# Redesigning a minibinder against a Nocardia DUF222 domain-containing protein

Target sequence: MHADVDHLFLTRAEIGALSELLGEVPALIEELAIVETRQARRQPRGHMPLCRTHPGSRPPVHMGAFLAAEALRNELGGWIRLVCEQRAVPVPAVDDLASAAKWLRRHVYSLATTEGVEGAYSGIWAAVADCRREVDLPPDDEIHVSPAQLTAANNSIVTAYQVAKIAAKLGPPGQGLNRDRVQYLKKVGAIHAVARDGDTHFFRLGDVLVAHATRQRGSAA

Starting binder: DYEIRMMIELTKMKNSKEAEEFLSRQFDEIRENREKYSPKELREKYKQLYNAKRNYYFISFLLS

Computed backbone of the complex, before any changes:
């Protein structure tokens, strides 16, 4: 199949929409950086005052902004690599989001003629939408959990040791969640390892959290 | 599954420098073997490796 003759793998409407979407990224990243830096203040919750006047159990908002930015960076990076590798040209040194978006916009027709690109518009759109959602969230003095944080947490692959170490940072869902609890949930079949490396078992964090929340909650003991 | 294997390997890394060197080698391996992949397989490989990278940063953030 000759890409230059018959196959735009994106419609012209999609190409135009994608070009416009990519053009929005530089300004969005500046807004997102403001959110990240405003919230990247000094101390973690491990230095909580004895008076317990601070908002208690919620992860900081800046984590969601960071995750959304990383998802967008990775989405753009993946498409840049696909375009370059199919054309046997070097991958450009575009480490920052703005440069990556500008590169793809400049090469949007190369992207449109790249086999395998069918999910690019929707993938980039979703990643940009997640970044906009983080920018639009209330100030970090209000408690919230972003969809990006929820998705990242639920799909994370972790050991029982790692679960135990992050439990305190999960807030109420993490209460009582330790290495022995994870081993118990595995023993009774409430969770299953998704992989094993030697004697170390790996779990999907979302499975652990659901099982922890539902198992033996009715017990007063 | 390549994504899960990459996530597992990343959990073994002592620090972000080791993780970034590992990721760099994995990206290089995909590039060096690109002729073995259809375009869809190549895109899927990149997506899987990027997902593992994101997972690593998320867990590292929580553990810090």
């Amino acid at each position: 199949m000759h890409a230059d003759v018959d196959h735009l793998f994106l419609t012209r409407a999609e190409i135009g929409a994608l070009s416009e979407l990519l053009g929005e990224v530089p300004a969005l990243i500046e807004e997102l950086a403001i959110v990240e830096t405003r919230q990247a203040r000094r101390q973690p919750r491990g230095h909580m005052p004895l008076c317990r006047t601070h908002p208690g159990s919620r992860p900081p908002v800046h984590m969601g902004a960071f995750l959304a930015a990383e998802a967008l960076r990775n989405e753009l990076g993946g498409w840049i690599r696909l375009v370059c590798e199919q054309r046997a040209v070097p991958v450009p040194a575009v480490d920052d989001l703005a440069s990556a978006a500008k590169w793809l916009r400049r090469h949007v027709y190369s992207l449109a003629t790249t086999e395998g690109v069918e999910g690019a518009y929707s993938g980039i759109w979703a990643a940009v939408a997640d970044c906009r959602r983080e920018v639009d969230l209330p100030p970090d003095d209000e408690i919230h959990v972003s969809p990006a944080q929820l998705t990242a947490a639920n799909n994370s692959i972790v050991t029982a040791y790692q679960v135990a170490k992050i439990a305190a940072k999960l807030g109420p869902p993490g209460q009582g969640l330790n290495r022995d609890r994870v081993q118990y949930l595995k023993k009774v079949g409430a969770i299953h390892a998704v992989a094993r490396d030697g004697d170390t078992h790996f779990f999907r964090l979302g499975d652990v959290l659901v099982a922890h929340a539902t198992r033996q909650r009715g017990s007063a003991a | 599954d390549y994504e899960i294997r990459m996530m597992i390997e990343l959990t073994k890394m002592k620090n972000s420098k080791e993780a970034e060197e590992f990721l760099s080698r994995q990206f290089d391996e995909i590039r060096e073997n690109r002729e073995k992949y259809s375009p869809k397989e190549l895109r899927e490989k990149y997506k899987q490796l990027y997902n593992a990278k994101r997972n690593y940063y998320f867990i590292s953030f929580l553990l810090s």

All structures and binding effects here are computed, not measured.

## Design 1

The starting binder, our first template, gets glutamine in place of Asn55, which hydrogen-bonds to the target's Ser156 and the backbone of Ile157. The modelled interface deteriorates, and no reliable binding position emerges. Glutamine's extra carbon may push the amide past these partners.

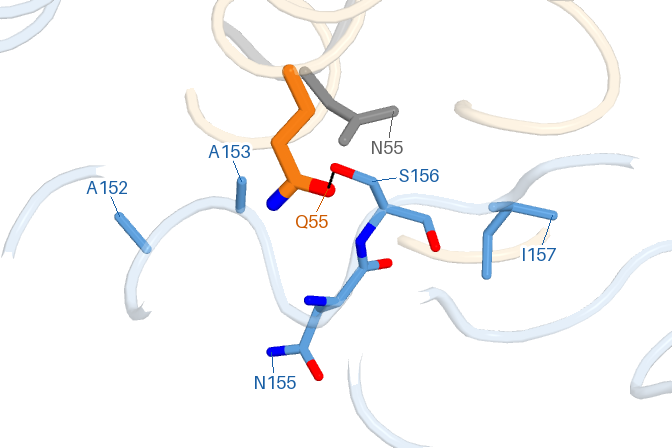
Glutamine (orange) in place of Asn55 (gray), near target Asn155, Ser156 and Ile157 (blue). Dashes in these pictures mark polar contacts in a single prediction; the text follows the consensus of the predictions, so the two can differ.

## Design 2

Valine goes in place of both Ile8 and Tyr50, and leucine in place of Phe61. On the target, Ile8 touches Asp197 and Phe202, Phe61 touches Met63, and Tyr50 lies along Asn74, Gly77 and Gly78, hydrogen-bonding to Asn74 and Arg81. The combination is predicted to be very harmful. Its placement is uncertain, and no single change can be blamed.

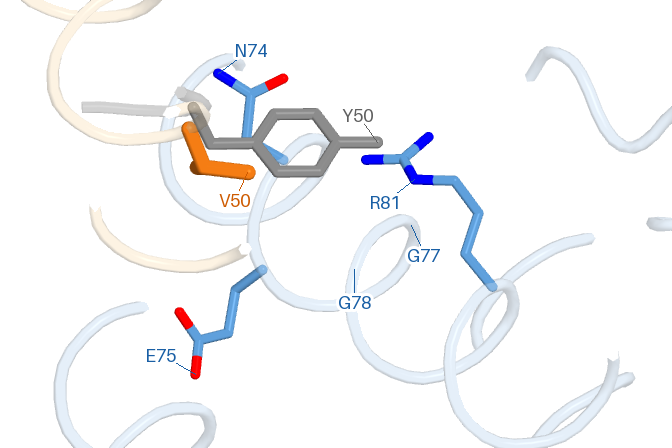
Valine in place of Tyr50, near target Asn74, Gly78 and Arg81.

## Design 3

Proline goes in place of Ser16, a second-helix residue with no consistent target contact. The change is predicted to be harmful, leaving no dependable docking. Contacts don't explain this, though proline may disturb the helix.

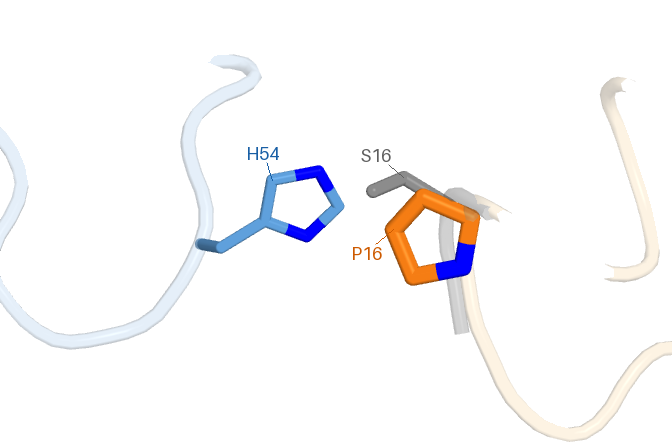
Proline in place of Ser16, with target His54.

## Design 4

This design has isoleucine in place of Thr11, which only grazes the target's Gln162 and Phe202. The modelled interface deteriorates. With the binder's position unresolved, the reason is unclear.

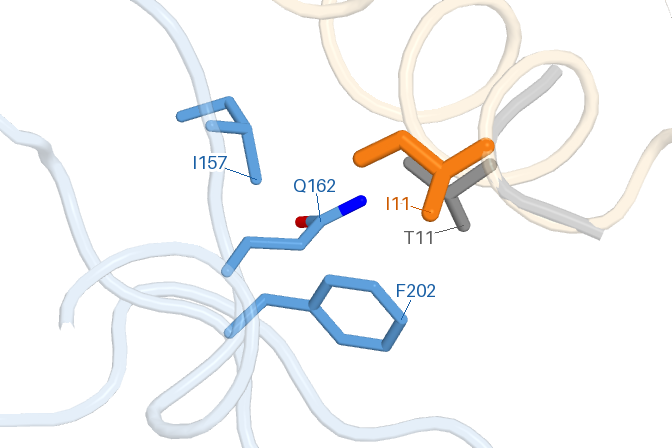
Isoleucine in place of Thr11, near target Ile157, Gln162 and Phe202.

## Design 5

Aspartate goes in place of Lys12, the salt-bridge partner of the target's Asp197. This is predicted to be harmful. No trustworthy complex results, but the charge reversal probably turns attraction into repulsion.

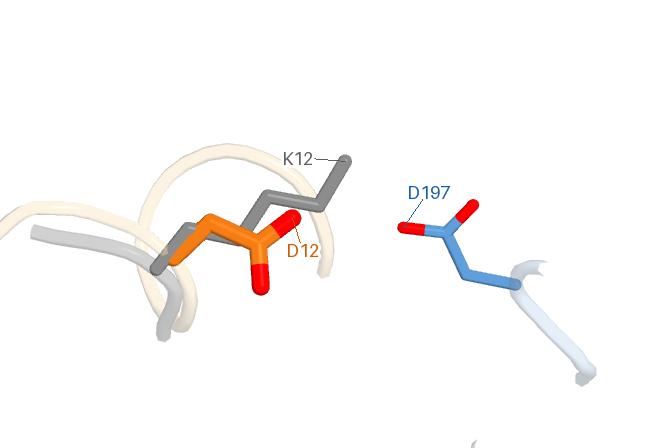
Aspartate in place of Lys12, beside target Asp197.

## Design 6

Here valine goes in place of Ile8, lysine in place of Phe27 and histidine in place of Phe61. The old residues touch the target's Asp197 and Phe202, Arg81, and Met63, respectively. The modelled interface deteriorates, again without a clear placement. Lysine might repel Arg81, but that change is not tested alone.

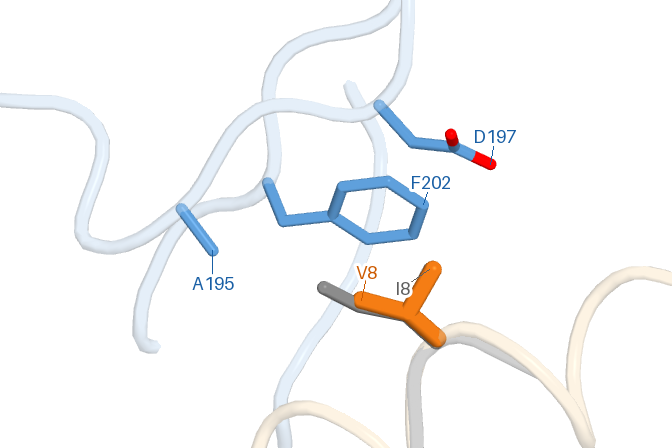
Valine in place of Ile8, overlaid on the template's pose, near target Ala195, Asp197 and Phe202.

## Design 7

Glutamine goes in place of Thr11, lysine in place of Arg34 and valine in place of Phe58. Thr11 makes only glancing contact, Arg34 forms a salt bridge with the target's Glu85, and Phe58 nestles among the target's Met63, Leu67, Ala152, Ala153 and Ser156. The set is predicted to be harmful, and the docking is uncertain. Valine may underfill that largely nonpolar site, although either accompanying change could contribute.

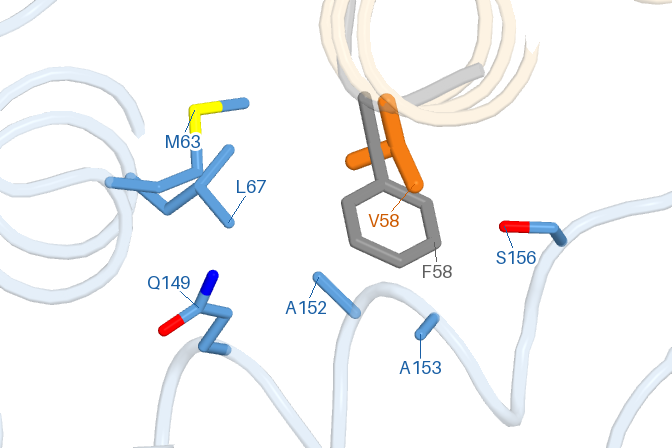
Valine in place of Phe58, among target Met63, Leu67, Ala152 and Ala153.

## Design 8

This design puts valine in place of Ile4, serine in place of Arg43 and alanine in place of Ile59. On the target, Ile4 brushes Ala195, Arg43 pairs with Glu75 and leans on Trp79 and Leu82, and Ile59 meets Ser156 and Val158. The modelled interface deteriorates sharply, with no reliable pose. Every side chain involved shrinks, so lost packing is a plausible cause.

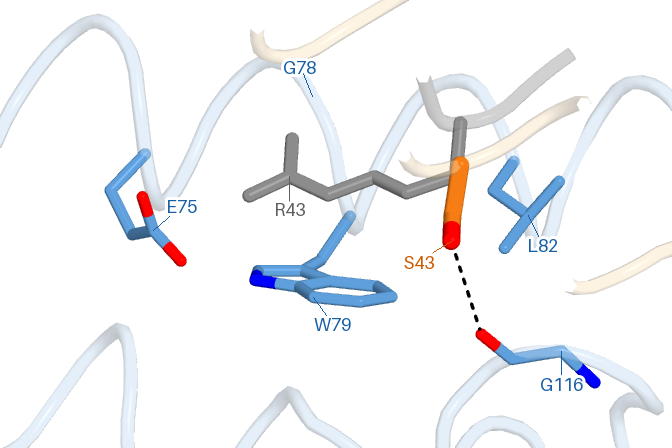
Serine in place of Arg43, near target Glu75, Trp79 and Leu82.

## Design 9

Valine goes in place of Phe61, which rests against the target's Met63. On its own, this is predicted to be very harmful, and the binder cannot be placed with confidence. Valine may be too short to reach, and its branching near the backbone suits helices poorly.

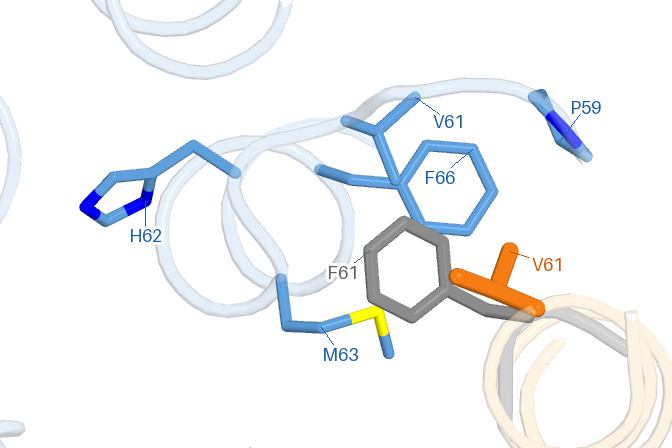
Valine in place of Phe61, near target His62, Met63 and Phe66.

## Design 10

Glutamine goes in place of Met7, which lies against the target's Ile157. The modelled interface improves, and this becomes the template.

Gln7 keeps that contact and hydrogen-bonds to the target backbone at Asn155 and Ile157. Binder Ile4 also reaches Ile157, while Ile8 leaves Asp197. The likely benefit is a side chain of similar length whose amide can satisfy exposed backbone groups.

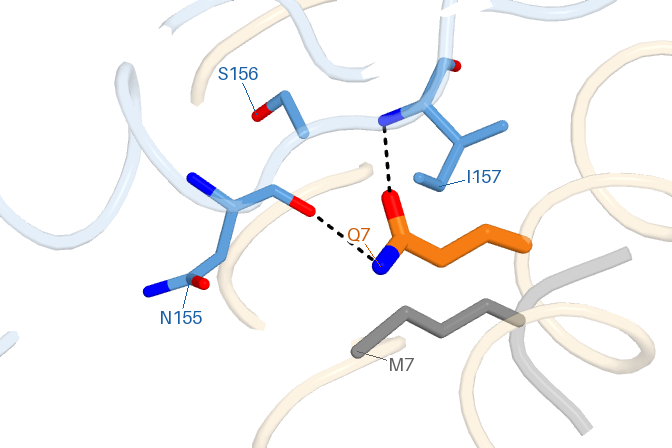
Glutamine in place of Met7, beside target Asn155, Ser156 and Ile157.

## Design 11

The changes are valine in place of Ile8, isoleucine in place of Thr11 and aspartate in place of Ser24. Ile8 touches the target's Phe202, Thr11 skims Ile157, Gln162 and Phe202, and Ser24 has no regular partner. Together they are predicted to be helpful, and all join the template.

Val8 retains Phe202, Ile11 settles against Ile157 and Phe202, and Asp24 stays clear of the target. Better nonpolar coverage may explain the gain. Yet Ile11 alone was predicted to be harmful in design 4, so any benefit probably depends on Gln7 or the accompanying changes.

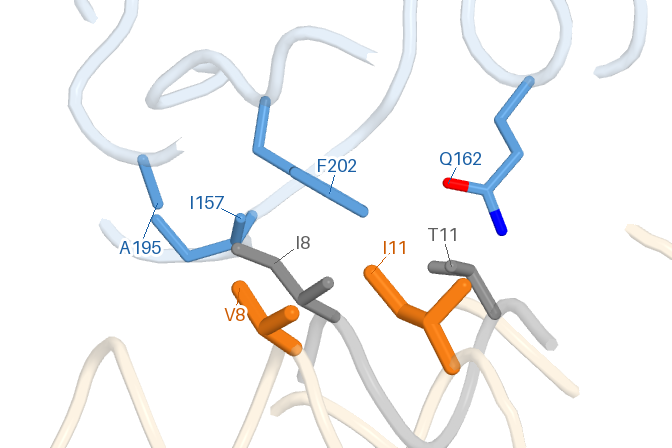
Valine in place of Ile8 and isoleucine in place of Thr11, near target Ile157 and Phe202.

## Design 12

Glycine goes in place of Tyr50, and arginine in place of Tyr57. Tyr50 covers the target's Asn74, Gly77 and Gly78 and hydrogen-bonds to Arg81, while Tyr57 hardly reaches Glu70. The modelled interface improves, so both are carried forward.

Gly50 makes a backbone hydrogen bond to Asn74. Arg57 lies against the target's Phe66 and forms a salt bridge with Glu70. The new charge pair may help, and glycine may let the helices sit closer, but their contributions cannot be separated.

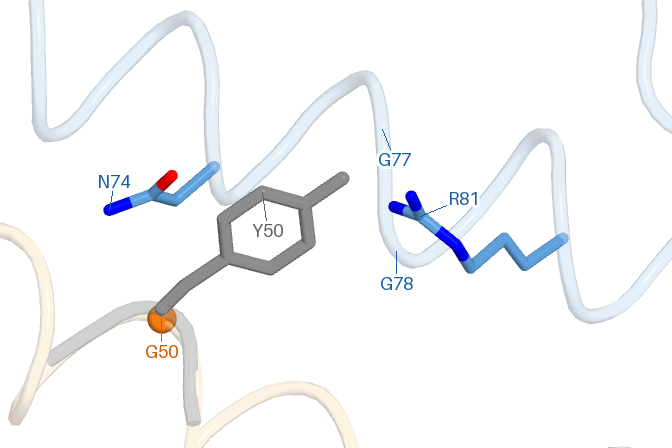
Glycine in place of Tyr50, opposite target Asn74, Gly77, Gly78 and Arg81.

## Design 13

Glutamine goes in place of Phe61, which now touches the target's Pro60 and Met63. The change is predicted to be helpful and enters the template.

Gln61 keeps only Met63. Nearby, binder Arg54 gains contact with target Leu67, and binder Leu62 with target Lys169, though Arg57 nears the target's like-charged Arg73. Unlike valine in design 9, glutamine is long and helix-friendly, and it may let its neighbours seat better than the bulky ring does.

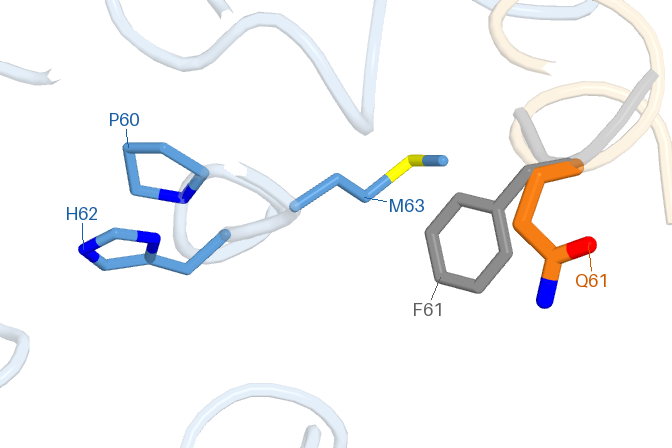
Glutamine in place of Phe61, near target Pro60, His62 and Met63.

## Design 14

This design has threonine in place of Ile4, glutamine in place of Asn55 and phenylalanine in place of Gln61. On the target, Ile4 touches Ile157 and Val194, Asn55 meets Ser156 and hydrogen-bonds to the Asn155 backbone, and Gln61 touches Met63. The modelled interface deteriorates badly, so the template stands.

Thr4 loses Val194, Gln55 touches Ala152 and Asn155 without the hydrogen bond, and Phe61 regains Pro60. Designs 1 and 13 cast suspicion on the latter two changes, but all may contribute.

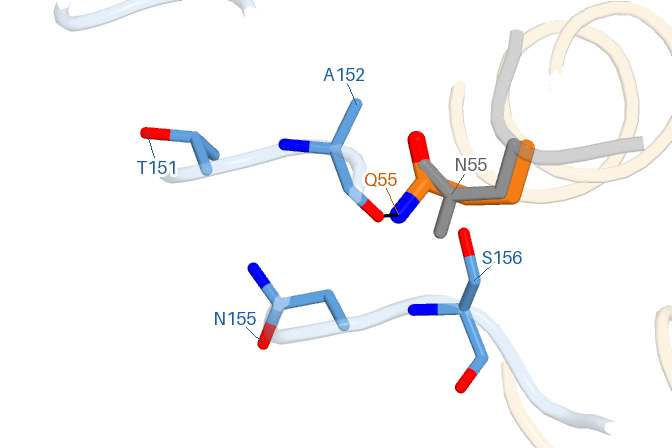
Glutamine in place of Asn55, near target Ala152, Asn155 and Ser156.

## Design 15

Phenylalanine goes in place of Pro39, which touches the target's Glu115. This is predicted to be harmless but no real gain, so it is not kept. Phe39 has the same partner, and contact with target Leu82 passes from binder Leu42 to Arg43 and Tyr46. The ring apparently adds little.

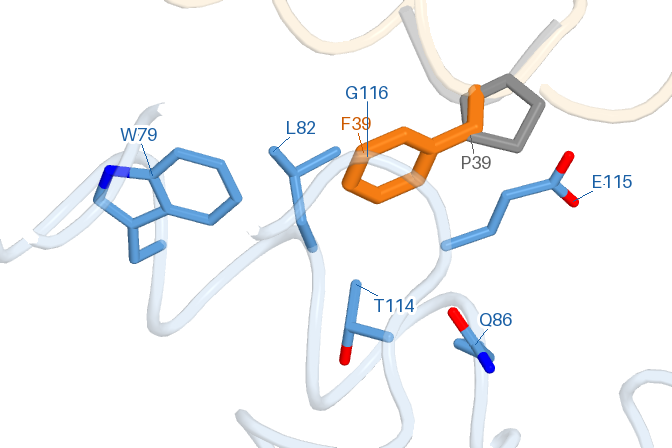
Phenylalanine in place of Pro39, near target Leu82, Gln86 and Glu115.

## Design 16

Leucine goes in place of Arg43, which pairs with the target's Glu75 and rests on Trp79. The modelled interface is essentially unchanged, and the template keeps arginine. Leu43 touches Gly78 and Trp79, so nonpolar packing may offset the lost salt bridge.

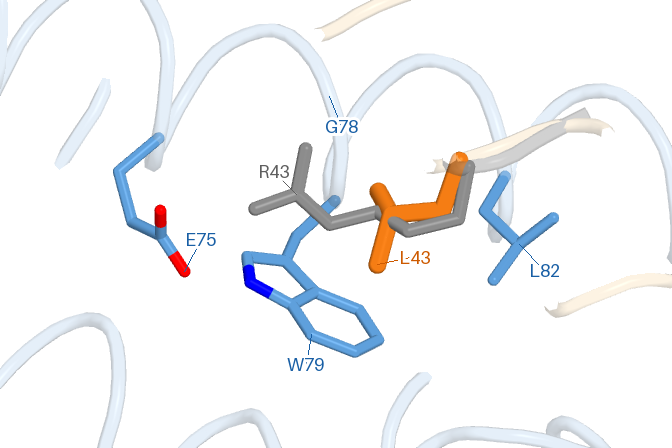
Leucine in place of Arg43, near target Glu75, Gly78 and Trp79.

## What the target wants from a binder

Design 13 is the best overall, with a confidently modelled interface predicted to be far better than the starting one. It carries Gln7, Val8, Ile11, Asp24, Gly50, Arg57 and Gln61.

Final binder: DYEIRMQVELIKMKNSKEAEEFLDRQFDEIRENREKYSPKELREKYKQLGNAKRNYRFISQLLS

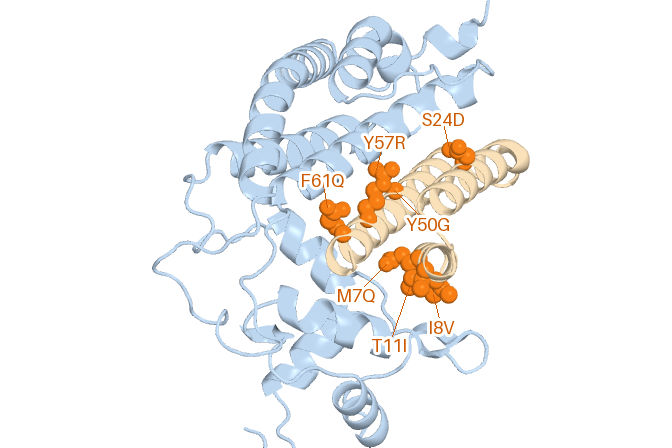
The final complex, with the target pale blue, the binder pale orange and changed side chains as orange spheres.

The predictions favor amides that reach the target backbone around Asn155: glutamine at binder position 7 and the shorter asparagine at 55. Nonpolar binder residues 4, 8 and 11 cover the target's Ile157, Val194 and Phe202. Binder Phe58 fills the site by target Met63 and Leu67, while binder Ile59, Leu62 and Leu63 cover the area around target Val158 and Ile166.

Positive binder residues at 12, 34 and 57 complement the target's Asp197, Glu85 and Glu70. Glutamine is preferred at binder position 61, and glycine works at 50 alongside Arg57. Position 39 tolerates phenylalanine, and 43 tolerates leucine.

The predictions argue against aspartate at 12, proline at 16, glutamine at 55 and valine at 61, and more tentatively against shrinking the nonpolar residues at 4, 58 and 59.